Side-chain changes in a minibinder against Arabidopsis LEA14

An exposed phenylalanine on a strand marks this site on LEA14, a probable desiccation-related protein from Arabidopsis thaliana. Around it lie largely nonpolar loops and a helix that mixes hydrophobic side chains with lysines. The binder is an 88-residue helical minibinder.

Target sequence: MASLLDKAKDFVADKLTAIPKPEGSVTDVDLKDVNRDSVEYLAKVSVTNPYSHSIPICEISFTFHSAGREIGKGKIPDPGSLKAKDMTALDIPVVVPYSILFNLARDVGVDWDIDYELQIGLTIDLPVVGEFTIPISSKGEIKLPTFKDFF

Starting binder sequence: NNAAEERRRNLRILAVLRRVLFQLKWYILIAQLETSGLQEALAEHPGEYRREKLEAIQFYQDETAEAQRMVAIVEIMIAMTIEKLRAQ

The binder's first helix runs past that phenylalanine, target Phe132, and reaches the target loop holding Tyr51 and His53. Its second helix lies mainly against the target's helix, near Leu4, Phe11 and Lys15. All structures and binding outcomes here are computer predictions, and none has been measured. Each variant is made from the best design so far and compared with it.

What happens when binder Glu63 changes to Trp?

Prediction: The calculation disfavors it. On the second helix, Glu63 forms a salt bridge with target Lys15. Trp gives that up to lie against target Phe11, while binder Tyr27 loses touch with target Phe11 and Leu16. The charge pair is probably worth more than the added ring.

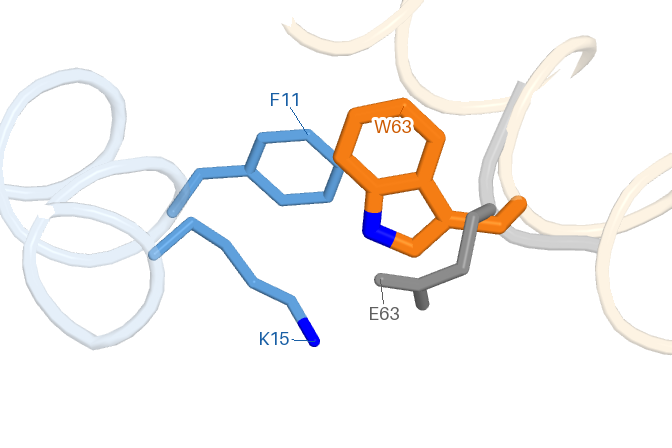
Binder Glu63 to Trp, with the old side chain in gray, the new one in orange, and target Phe11 and Lys15 in blue. Throughout, dashed lines are the polar contacts of just the one model drawn; the text goes by what most predictions agree on, which may be fewer bonds.

How does binder Trp26 to Tyr fare?

Prediction: This variant is favored and becomes the best design so far. From the first helix, Trp26 touches target Lys21, Phe132, Ile134 and Pro135. Tyr trades Pro135 for Leu16 and keeps the rest, suggesting that a smaller ring fits better between the target's helix and strand.

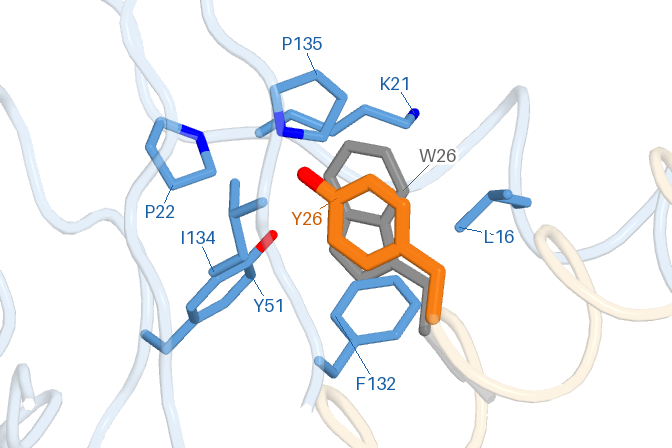
Binder Trp26 to Tyr, among target Leu16, Lys21, Phe132, Ile134 and Pro135.

What does binder Phe22 to Tyr do?

Prediction: It makes little difference, and Phe stays. This first-helix ring rests on target Phe132 and Pro135. Tyr keeps Phe132, loses Pro135 and forms a hydrogen bond to the backbone of target Thr133, so the polar gain may simply offset lost packing.

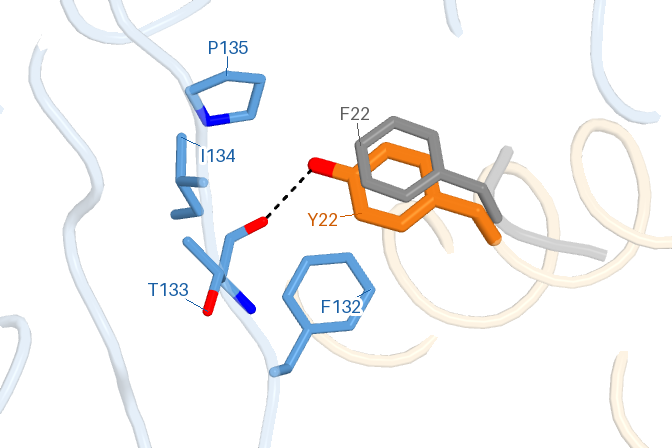
Binder Phe22 to Tyr, beside target Phe132, Thr133 and Pro135.

And binder Tyr26 to Phe?

Prediction: The two come out about level, so Tyr is retained. Phe still meets target Lys21, Phe132 and Ile134, though no longer Leu16. The advantage over Trp therefore seems to come from ring size, with little owed to the hydroxyl.

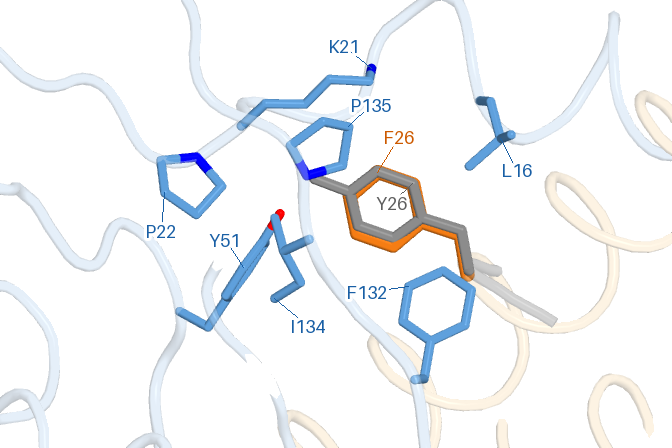
Binder Tyr26 to Phe, among target Leu16, Lys21, Phe132 and Ile134.

What follows from changing binder Tyr27 to Leu?

Prediction: The calculation has no clear preference, and the change is not kept. Tyr27 reaches from the first helix to target Phe11, Lys15 and Ile19, whereas Leu meets Val12, Lys15 and Leu16. This stretch of the target appears to accept more than one hydrophobic shape.

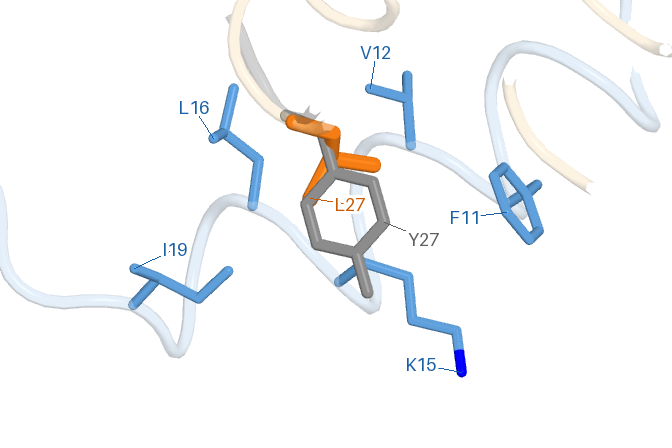
Binder Tyr27 to Leu, with target Phe11, Val12, Lys15, Leu16 and Ile19.

How does binder Phe22 to Leu compare?

Prediction: Leu is disfavored. Where Phe covers target Phe132 and Pro135, Leu only grazes Phe132, and binder Lys25 also loses its contact with that ring. A short, branched side chain probably cannot replace the broad aromatic face against the strand.

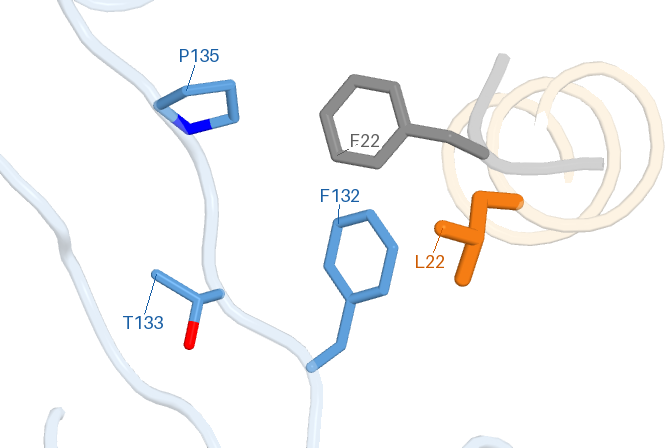
Binder Phe22 to Leu, near target Phe132, Thr133 and Pro135.

What if binder Val20 to Phe is combined with Glu34 to Tyr?

Prediction: The pair is strongly disfavored. Both sit on the first helix, Val20 against target Leu5, Ala8 and Lys9, and Glu34 against target Tyr51 with a hydrogen bond to Ser52. The variant cannot be placed reliably on the target, so its contacts are unknown. Crowding at position 20 and loss of the hydrogen bond are both plausible causes.

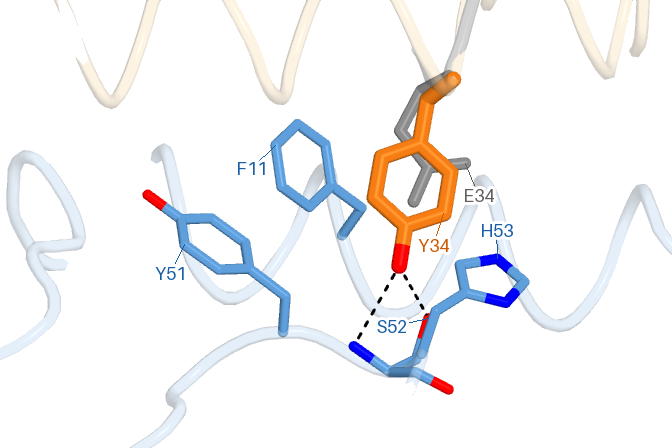
Binder Glu34 to Tyr, with the old binder laid onto the new pose and target Phe11, Tyr51, Ser52 and His53 drawn.

What comes of binder Ile28 to Met with Glu83 to Ala?

Prediction: The result is essentially unchanged, and neither is carried forward. Met, like Ile, reaches from the first helix to target Val128 and Val129, an apparently even nonpolar exchange. Position 83, on the second helix, makes no lasting contact with the target in either form.

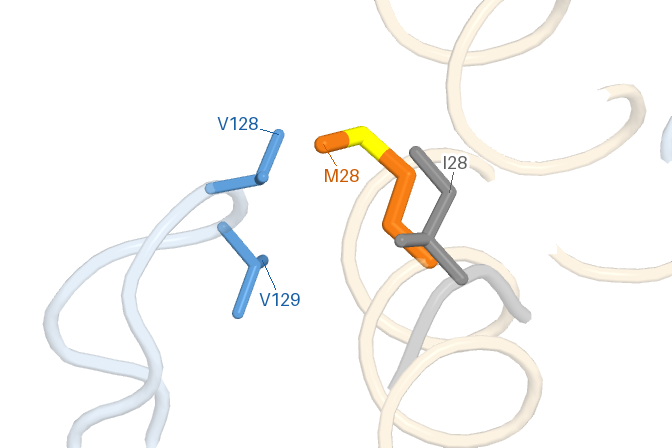
Binder Ile28 to Met, beside target Val128 and Val129.

Where does binder Gln23 to Tyr leave the design?

Prediction: It is disfavored by a wide margin. Both side chains lie between the first helix and target Val12 and Leu16, and elsewhere binder Leu29 loses target Val129. The contacts do not explain so large a drop, though the rigid ring may be hard to accommodate.

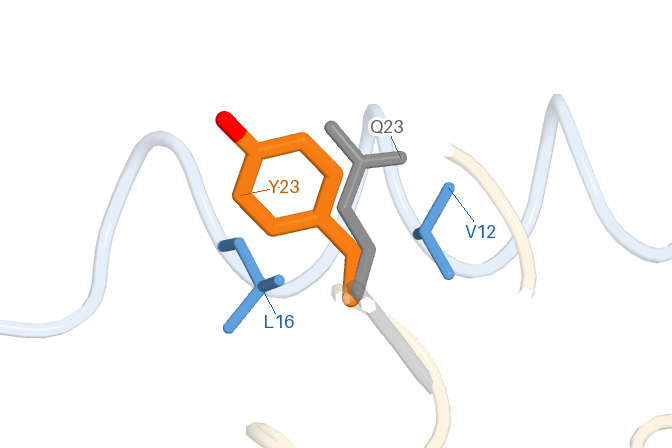
Binder Gln23 to Tyr, facing target Val12 and Leu16.

How do binder Gln32 to Val and Gly37 to Thr fare together?

Prediction: The calculation disfavors these first-helix changes. Val keeps Gln's contact with target Val128, and Thr hydrogen bonds to target His53, which Gly scarcely reaches. However, binder Tyr27 loses target Ile19, and binder Leu29 loses target Leu126 and Val129. Lost nonpolar packing may outweigh the new bonding, but neither change is tested alone.

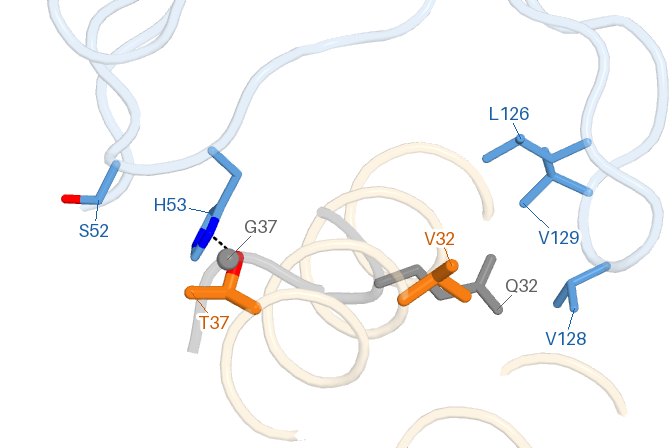
Binder Gln32 to Val and Gly37 to Thr, with target Ser52, His53, Leu126, Val128 and Val129.

What about binder Tyr27 to Phe with Leu29 to Val?

Prediction: The calculation favors this pair, and both enter the best design so far. Phe27 keeps target Phe11, Lys15 and Ile19. Nearby on the first helix, Val29 keeps target Ile124, Leu126, Val129 and Phe132 but gives up Ile134. Binder Tyr26 gains target Pro135. The trimmer side chains may seat the helix better, although this variant cannot divide the credit.

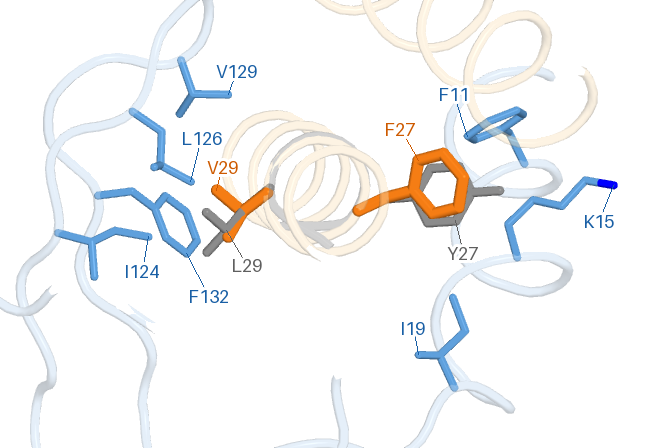
Binder Tyr27 to Phe and Leu29 to Val, with target Phe11, Lys15, Ile19, Ile124, Leu126, Val129 and Phe132.

What is the effect of binder Leu24 to Asn with Gln32 to Phe?

Prediction: This variant is heavily disfavored. On the first helix, Leu24 touches target Phe11 and Val12, while Asn retains only Val12. Phe32 meets target Leu126 and Val128 but lacks Gln's hydrogen bond to the backbone of Pro127. A polar amide in a hydrophobic patch is a likely cost, though either change could be responsible.

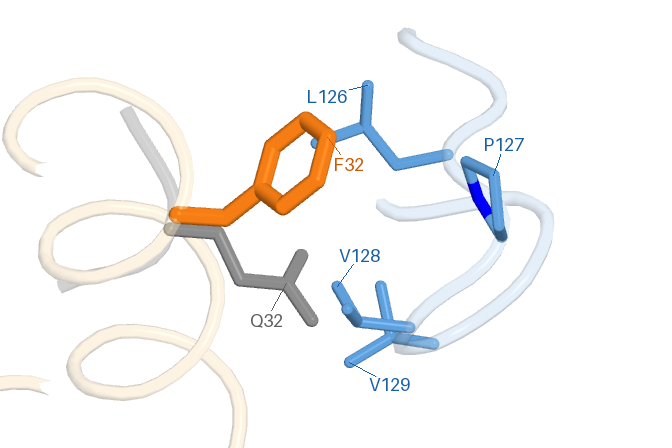
Binder Gln32 to Phe, beside target Leu126, Pro127, Val128 and Val129.

What happens when binder Ile73 changes to Gly?

Prediction: Gly is favored and joins the best design so far. Ile73, on the second helix, rests against target Leu4, which Gly hardly brushes. Elsewhere, binder Val16 gains target Leu5 and binder Gln32 gains target Leu126. Glycine usually destabilizes a helix, but removing bulk here may let the rest of the interface settle.

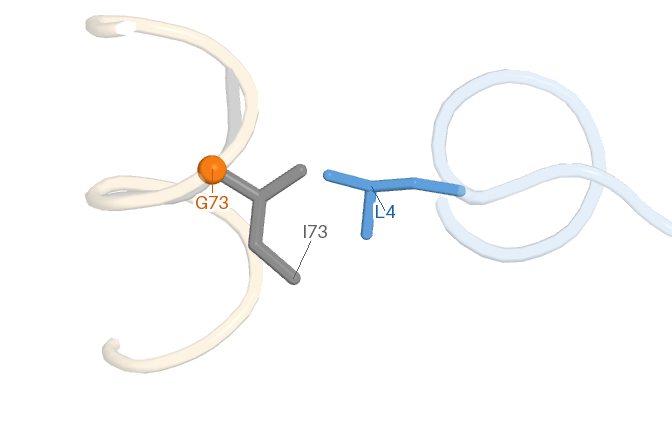
Binder Ile73 to Gly, next to target Leu4.

How does binder Phe22 to Met with Met77 to Phe compare?

Prediction: It is roughly a tie, and neither change is kept. Met22 holds target Phe132 but loses Pro135. On the second helix, Phe77 keeps target Leu4 and adds Met1. Each change may be neutral, or a loss at one position may cancel a gain at the other.

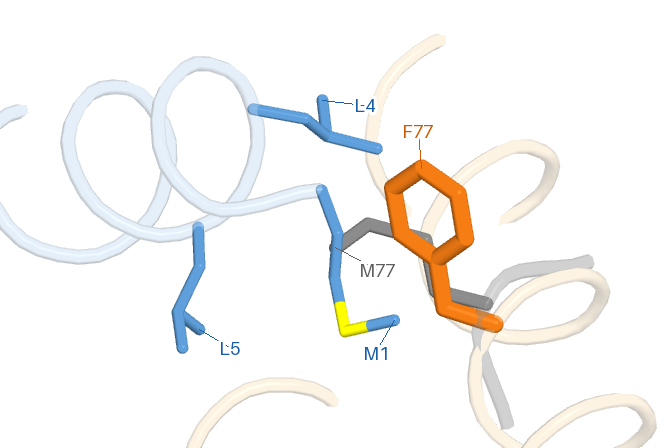
Binder Met77 to Phe, near target Met1, Leu4 and Leu5.

What does changing binder Phe27 to Tyr do now?

Prediction: Restoring the hydroxyl is disfavored, so Phe stays. Tyr keeps target Phe11, Lys15 and Ile19 and adds Leu16, but neighboring binder Tyr26 loses target Leu16 and Pro135. The hydroxyl may suit these nonpolar surroundings poorly, which suggests that Phe27 contributes to the earlier paired gain.

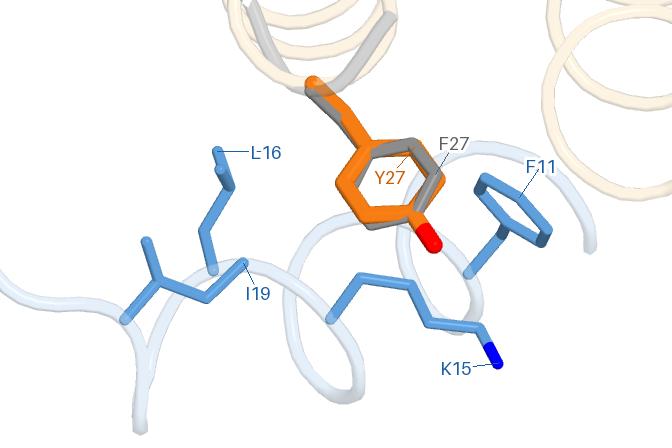
Binder Phe27 to Tyr, among target Phe11, Lys15, Leu16 and Ile19.

And binder Gly73 to Arg?

Prediction: Arg is disfavored by the calculation. It restores contact with target Leu4, while binder Met70 loses target Lys7 and binder Gln32 trades target Leu126 for its earlier hydrogen bond to Pro127. Both Ile and Arg touch Leu4 and trail Gly, so bulk here seems unhelpful.

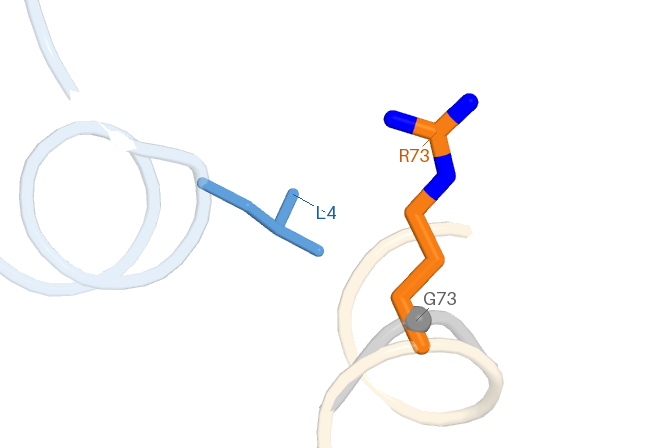
Binder Gly73 to Arg, next to target Leu4.

What comes of binder Phe22 to Leu with Glu40 to Leu?

Prediction: The combination is disfavored. Leu22 again loses target Pro135 and only skims Phe132. Farther along the first helix, Leu40 forfeits Glu's hydrogen bond to target His53 and finds no stable contact in its place. Since Leu22 is disfavored alone, the effect of Leu40 remains uncertain.

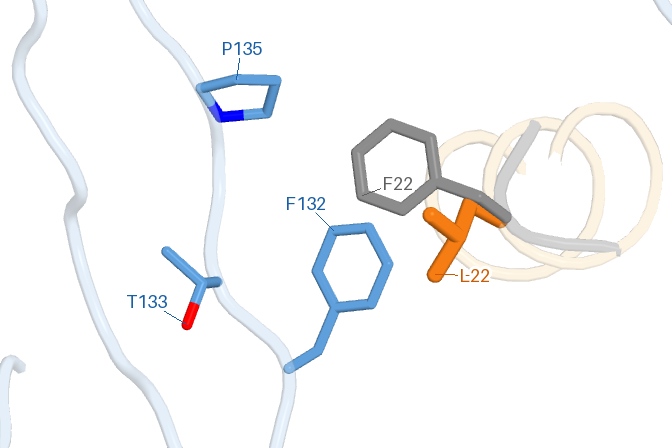
Binder Phe22 to Leu, beside target Phe132, Thr133 and Pro135.

The best design overall carries Trp26 to Tyr, Tyr27 to Phe, Leu29 to Val and Ile73 to Gly. The calculation strongly favors it over the start and predicts its interface with confidence.

Final binder sequence: NNAAEERRRNLRILAVLRRVLFQLKYFIVIAQLETSGLQEALAEHPGEYRREKLEAIQFYQDETAEAQRMVAGVEIMIAMTIEKLRAQ

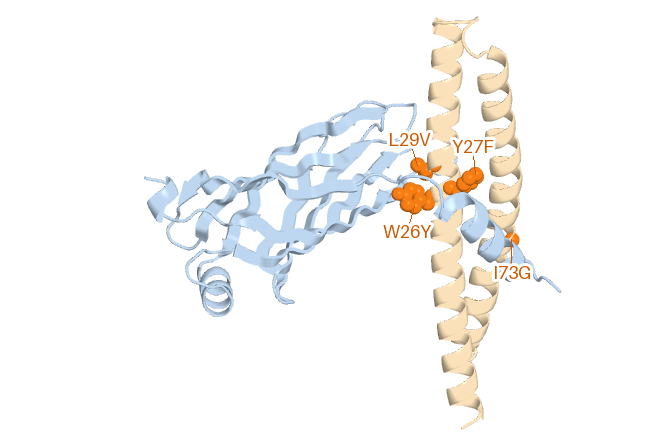
The whole final complex, with the target pale blue, the binder pale orange and the side chains that differ from the start as orange spheres.

Against this target, the predictions favor a largely hydrophobic first helix with carefully sized side chains. They prefer Phe or Tyr at binder position 22 against target Phe132, Tyr or Phe at 26 between the target's helix and strand, and Phe over Tyr at 27 beside target Phe11. Binder Val29 suits the nonpolar patch around target Leu126, though it is tested only alongside Phe27. On the second helix, they favor Glu63 opposite target Lys15 and Gly73 near target Leu4.

The single changes to avoid in the binder are Leu at 22, Tyr at 23, Trp at 26 or 63, and Ile or Arg at 73. Paired changes argue, less certainly, for keeping binder Val20 and Leu24 against the target's helix, and polar Gln32 and Glu34 beside its loops. A new contact at one position does not ensure better predicted binding, especially when neighboring residues lose theirs.